Biochemist: How does this 79-residue minibinder sit on its target, a DUF2513 domain-containing protein from Arcobacteraceae?

The target sequence is MQIDTNYLKEILHIFIDSDTNFITTDRFKTMISEDIEKFLFHWDLLLDKHLIVNTKGEKPKIATYGLNGDCSLILGASVRLHDNGHEFYNMLKDDTAINKIQTNVKNLSMDFLLEASKQYINYKIGNLFNS

The starting binder is RRRRRRRRYRVRNVLRFHRVRGANGKPGWSVDADIEVFPADAEVDLYYEDFDDDEVAAKAEEYARFHRELQRRLEAALQ

Folding the sequences together gives this model.
């Protein structure tokens, strides 16, 4: 399964659109119902990079996997966006930046996208202070 | 003394997805669900919204409705 940057953005947007620091995993019911495999793939990418954390600031344990391809998923768990998750979202919502990345990179990885988000911040800081 | 009990609970829904094949070999999913209720002071690894008795009943009904809708969607995908 390939990384879908719009899908990553939509997951993070649910945190951004909330009035509360923590949300419950109930907020993802529509995405889960539409495509559990796509949801779990992108969810785990975000967790592997520590962009989403639990109440202790640790990796949320809401998905478990069986040996036969079965999986379990918890609704009602509290999660929040890590600081790096906010930075990552800011790049993902910039359609110009994302279109440029997708046009110039054939095989996206989360490591590439996270590095790009750090460079995106440096680019924005440079523009802020340029006359 | 007429005082409403302010006991608080946490509610979670555990969805268990099983890989299945339809009669014609079409791959898909089936789902089972459990609704679990804990006292708000339970030592659990997750941060939850805290519910009173009426809110627990409402949340359980919400989860049951979602499970029925999810089952219908997954069954339709095997058609």
């Amino acid at each position: 399964m390939q990384i879908d940057t719009n899908y990553l953005k939509e997951i993070l947007h649910i945190f951004i659109d909330s009035d509360t620091n923590f949300i419950t995993t109930d907020r993802f019911k529509t995405m889960i119902s539409e495509d559990i495999e796509k949801f779990l793939f992108h969810w785990d990418l975000l967790l592997d990079k520590h962009l989403i954390v639990n109440t202790k600031g640790e990796k949320p344990k809401i998905a478990t996997y069986g040996l036969n391809g079965d999986c379990s998923l918890i609704l009602g768990a509290s999660v929040r966006l890590h600081d790096n998750g906010h930075e990552f979202y800011n790049m993902l919502k910039d359609d110009t930046a994302i279109n440029k990345i997708q046009t110039n990179v054939k095989n996206l990885s989360m490591d590439f996208l996270l590095e790009a988000s750090k460079q995106y911040i440096n680019y924005k800081i440079g523009n802020l202070f340029n006359s | 003394r007429r005082r409403r009990r302010r006991r608080r609970y946490r509610v979670r829904n555990v969805l268990r997805f099983h890989r299945v094949r339809g009669a014609n070999g079409k791959p898909g999913w089936s789902v089972d669900a459990d609704i679990e209720v804990f006292p708000a002071d339970a030592e659990v690894d997750l941060y939850y919204e805290d519910f009173d008795d009426d809110e627990v009943a409402a949340k359980a009904e919400e989860y049951a409705r979602f499970h029925r809708e999810l089952q219908r969607r997954l069954e339709a995908a095997l058609q």

Structural biologist: Every structure and binding outcome here comes from computation, not experiment. The binder's first strand pairs with a target strand, its N13, L15 and F17 making backbone hydrogen bonds to target L75, L73 and C71. Binder R19 forms a salt bridge with target E37, while the binder helix runs past target D26, K29 and S33. We compare each mutant with the reference, the best design so far.

Biochemist: Would W29Y likely compromise the binder's hold on the target?

Structural biologist: Unlikely; the predicted hold tightens. On the binder's second strand, tryptophan lies against target I36, E37 and C71. Tyrosine gives up C71 but adds hydrogen bonds to target E37 and the G69 backbone. Its hydroxyl probably suits this partly polar patch, although a few binder contacts elsewhere disappear. This mutant becomes the reference.

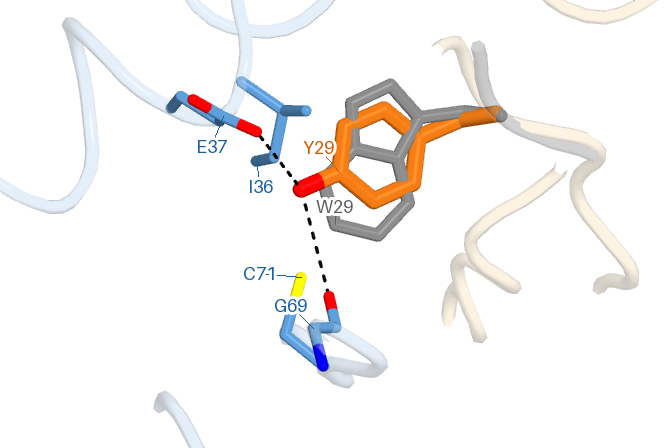
W29Y beside target I36, E37, G69 and C71, with the old side chain gray, the new one orange and target residues blue. Only one of the repeated predictions is pictured each time, with dashes for its possible hydrogen bonds; a bond that most other predictions lack is treated as absent in the text.

Biochemist: Does L15N+E62M do anything to binding at all?

Structural biologist: Yes, it greatly weakens predicted binding, leaving no reliable placement. In the reference, the binder's strand residue L15 rests against target L75, and its helix residue E62 forms a salt bridge with target K29. Asparagine makes a greasy contact polar and methionine removes a charge, so either could be responsible.

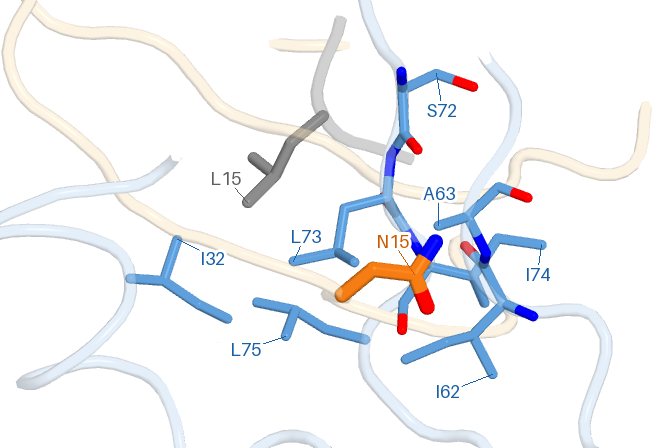
L15N overlaid on the reference pose, near target I32, I62, L73 and L75.

Biochemist: Is V14I harmful or helpful to the complex?

Structural biologist: Harmful, by prediction. This binder strand residue only grazes target L73 and I74, and the larger isoleucine merely brushes S72 as well. Binder L46 loses target A77 while binder Y47 settles against target S78, but these shifts don't clearly explain the decline.

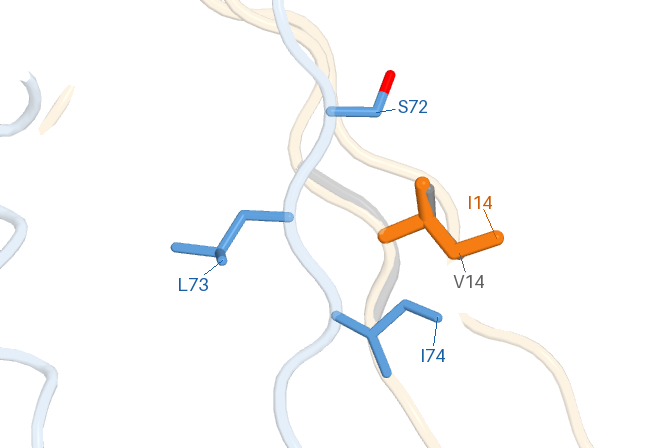
V14I beside target S72, L73 and I74.

Biochemist: Would Y47D likely loosen the hold?

Structural biologist: Unlikely; the modelled hold stays about the same. In the reference, this binder loop residue leans on target T55 and pairs backbones with target S78. Aspartate keeps both and adds a hydrogen bond to T55, suggesting the ring is dispensable. The reference stays.

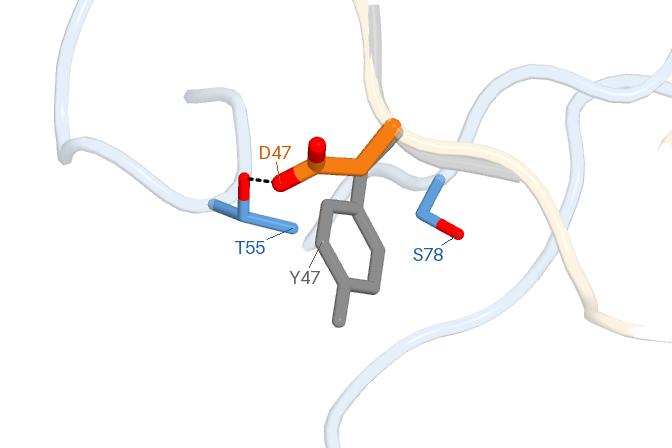
Y47D with target T55 and S78.

Biochemist: Does F17L+Y47F affect binding?

Structural biologist: Yes, it is predicted to weaken it. Leucine keeps binder F17's contacts with target I36 and C71. Binder F47 leaves target T55 for T20, F22, I23 and T24, and its neighbours L46 and Y48 lose target A77. The rearranged loop or the smaller leucine could account for the cost.

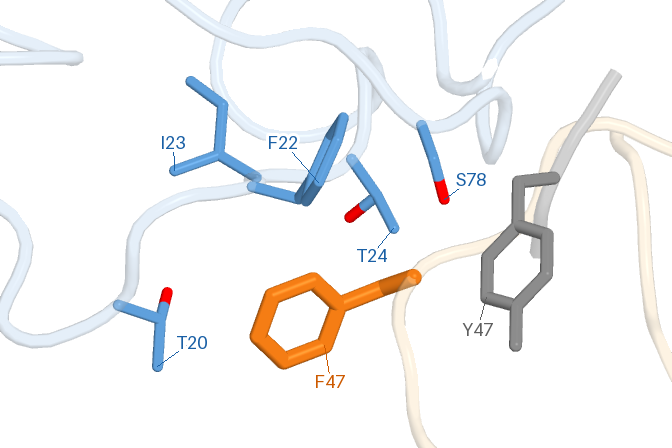
Y47F with the reference binder overlaid on the mutant pose, near target T20, F22, I23, T24 and S78.

Biochemist: Is R16H harmful or helpful?

Structural biologist: Neither; it is computed to be roughly neutral. Arginine on the binder's first strand hardly reaches target C71 and S72. Histidine hydrogen-bonds to S72, and binder F17 picks up target I32, but these additions apparently count for little.

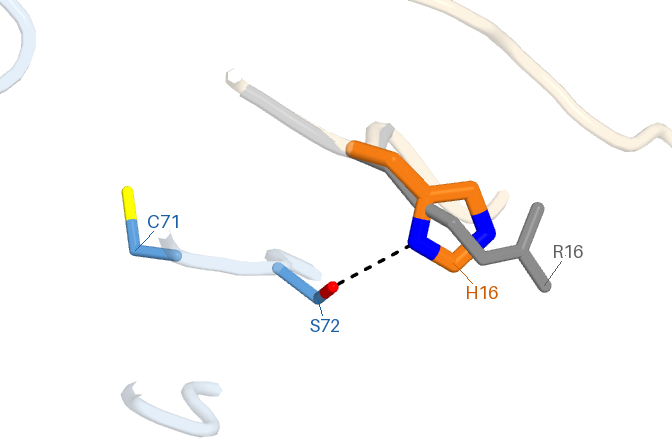
R16H next to target C71 and S72.

Biochemist: Would E49L+Y63F likely compromise the hold?

Structural biologist: Yes, the prediction is far worse, with no dependable binding arrangement. The binder's loop residue E49 normally touches target T24. Its helix residue Y63 lies against target D26, K29 and L75 and hydrogen-bonds to D26 and the G76 backbone. Phenylalanine lacks the hydroxyl for those bonds, a plausible cause, though E49L could also contribute.

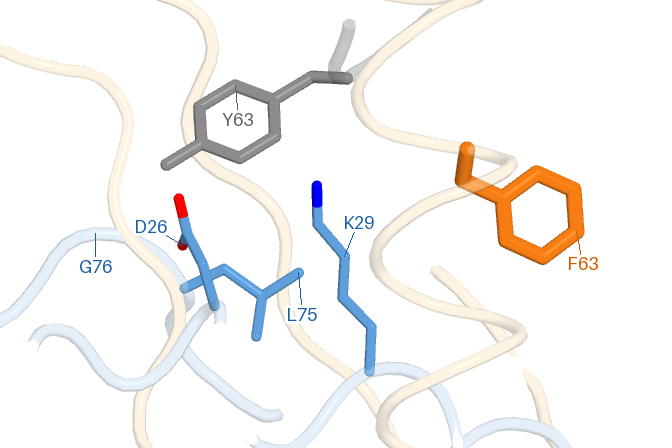
Y63F overlaid on the reference pose, among target D26, K29, L75 and G76.

Biochemist: Does R12Q+Y63S do anything to binding?

Structural biologist: Yes, expected binding falls sharply, and the pose is again uncertain. The binder's strand residue R12 normally rests on target I74, and glutamine is shorter. Serine has a hydroxyl but probably cannot span the distance binder Y63 covers or replace its ring packing. The two effects can't be separated here.

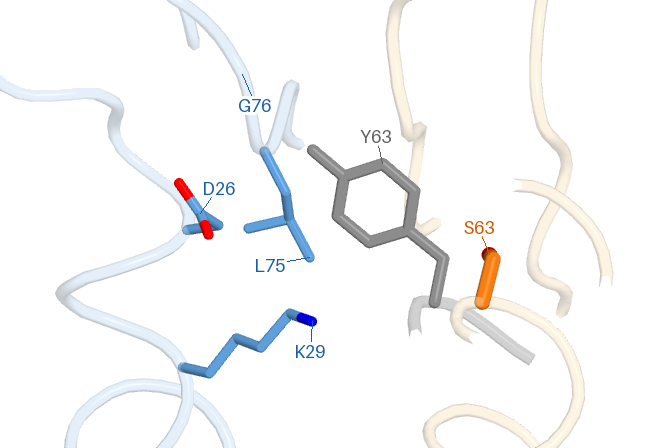
Y63S with target D26, K29, L75 and G76.

Biochemist: Is A77R harmful or helpful to the complex?

Structural biologist: Neither, in the model. Alanine near the end of the binder helix has no consistent target contact. Arginine reaches the backbone of target S33 and E34, but hydrogen bonds at this edge may be little better than those with water. The W29Y mutant remains the reference.

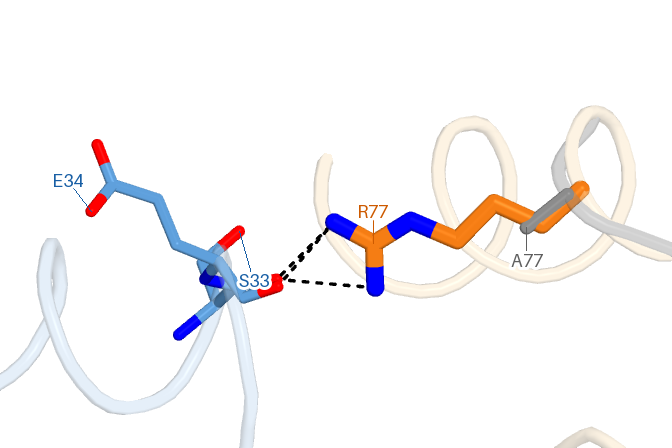
A77R beside target S33 and E34.

Biochemist: Would N13L+Y47D likely compromise the hold?

Structural biologist: Unlikely; the hold is predicted to tighten. Binder L13 keeps asparagine's backbone pairing and packing with target L75, and binder D47 stays with target T55 and S78, though binder L15 loses its L75 contact. Y47D alone is neutral, which points to N13L, by itself or in combination. A nonpolar side chain plausibly suits L75 better. Both mutations join W29Y in the new reference.

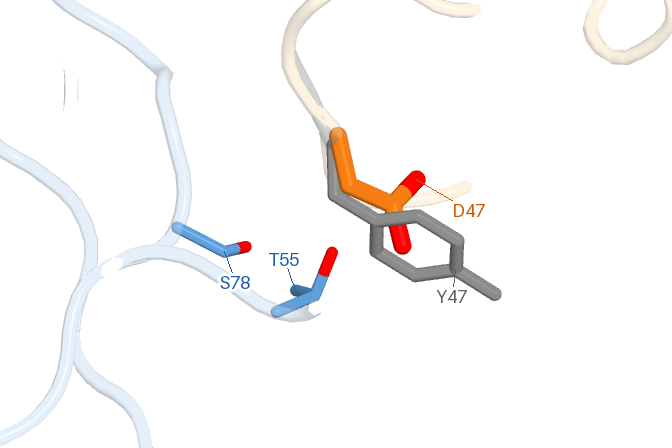
Y47D, from N13L+Y47D, with target T55 and S78.

Biochemist: Does V14I do anything on this reference?

Structural biologist: Not really; this time it is predicted to be neutral. Isoleucine again just skims target S72, L73 and I74, and no contacts change elsewhere. Its earlier cost seems to depend on the surrounding sequence, and it helps in neither setting.

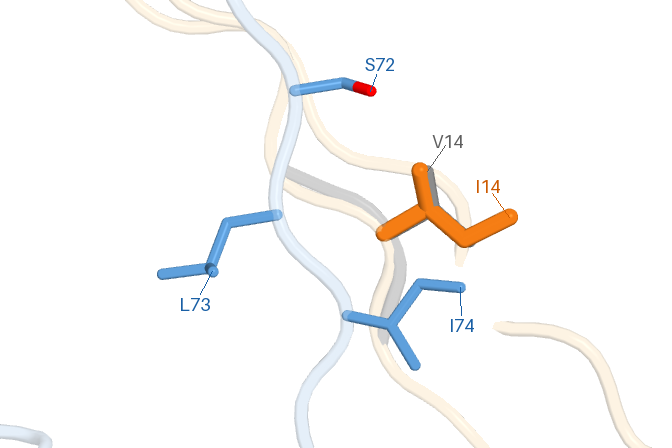
V14I in the updated binder, near target S72, L73 and I74.

Biochemist: Is R73H harmful or helpful?

Structural biologist: Neither; the computed result is about level. Arginine on the binder helix hydrogen-bonds to target S33, and histidine bonds to that residue's backbone instead. Binder L15 also regains target L75. A polar group within reach of S33 may be sufficient.

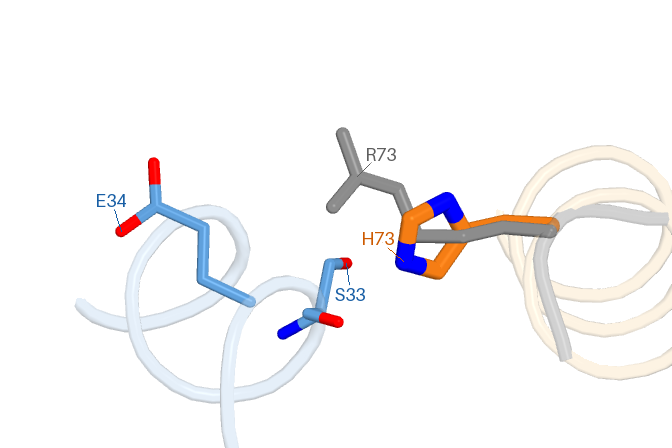
R73H near target S33 and E34.

Biochemist: Would L15Y likely compromise the hold?

Structural biologist: Yes, severely, according to the prediction. Tyrosine keeps the backbone bond to target L73 and touches target L75, while binder Y63 loses target K29. The contacts alone don't explain so large a drop, but the bulky, polar-tipped ring may fit poorly among the target's nonpolar side chains.

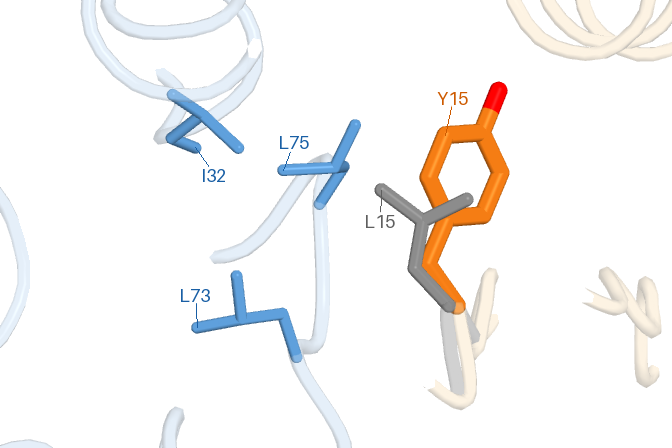
L15Y among target I32, L73 and L75.

Biochemist: Does Y63F alone do anything to binding?

Structural biologist: Yes, it weakens modelled binding dramatically. The hydrogen bonds to target D26 and G76 vanish, and the ring leaves D26 and K29, scarcely touching L75. Binder L46 also loses target P60 and I74, and a new salt bridge from binder D45 to target K56 doesn't compensate. Since only the hydroxyl is removed, it probably anchors the ring between the target's helix and strand.

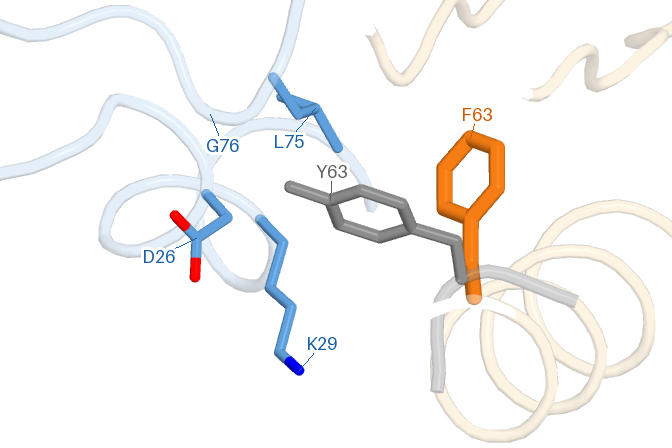
The single mutation Y63F with target D26, K29, L75 and G76.

Biochemist: Is R16S+K59E harmful or helpful?

Structural biologist: Very harmful, as computed. Binder S16 stays as peripheral to target C71 and S72 as arginine is. On the binder helix, E59 replaces a salt bridge to target D26 with a nearby like charge. Binder R19 and L46 lose packing too. Repulsion is the likelier explanation, though neither mutation appears alone.

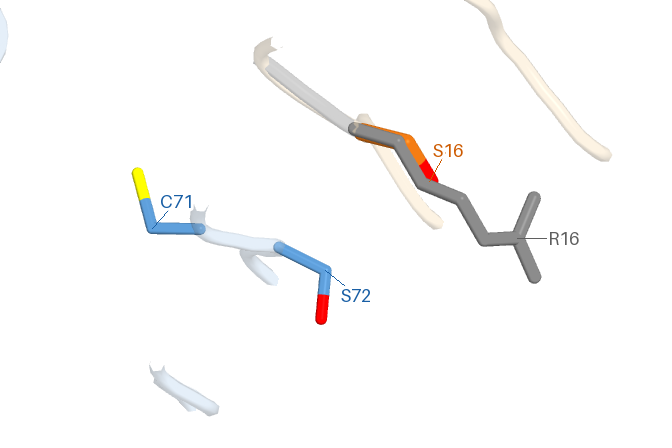
R16S, from R16S+K59E, beside target C71 and S72.

Biochemist: Would R16V likely compromise the hold?

Structural biologist: Unlikely; the predicted hold is essentially unchanged. Valine, like arginine, makes only glancing contact with target C71 and S72. Together with R16H, this suggests the position tolerates quite different side chains. The reference stays.

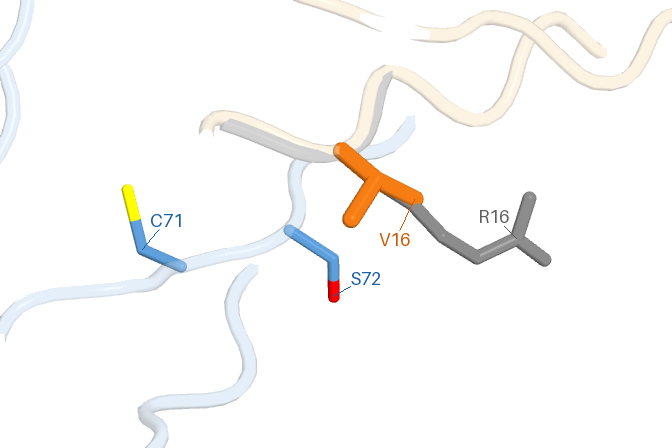
R16V beside target C71 and S72.

Biochemist: Which design comes out best overall?

Structural biologist: The one carrying N13L+W29Y+Y47D. It is predicted to bind better than the start, with a confidently modelled interface.

Its sequence is RRRRRRRRYRVRLVLRFHRVRGANGKPGYSVDADIEVFPADAEVDLDYEDFDDDEVAAKAEEYARFHRELQRRLEAALQ

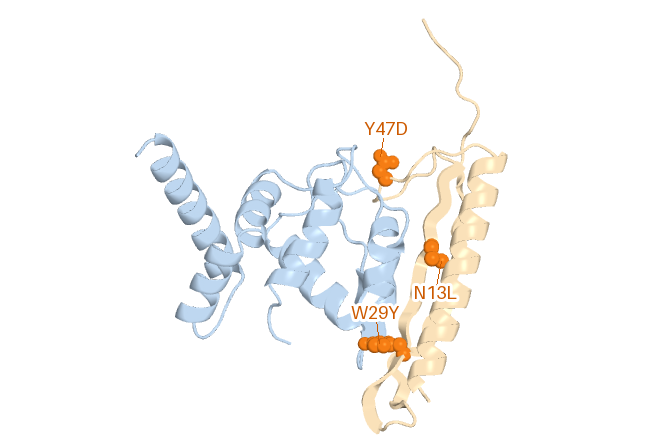
The whole final complex, with the target pale blue, the binder pale orange and side chains that differ from the start as orange spheres.

Biochemist: So what does this target want from a binder?

Structural biologist: The predictions favor a strand paired with target C71, L73 and L75, presenting leucines at binder positions 13 and 15 and retaining F17 against target I36. Beside target E37, they favor tyrosine over tryptophan at binder position 29, with R19 keeping its salt bridge. On the binder helix, the clearest preference is Y63, whose ring covers target L75 and whose hydroxyl reaches target D26 and G76. The best design also keeps binder K59 opposite target D26 and binder E62 opposite target K29, though their value is only inferred from double mutants.

Binder positions 16, 73 and 77 accept some substitution without predicted gain, and aspartate serves at 47, where backbone pairing with target S78 persists. The predictions argue against removing the Y63 hydroxyl, placing tyrosine at binder position 15 and, less certainly, putting asparagine there or a negative charge at 59, facing target D26.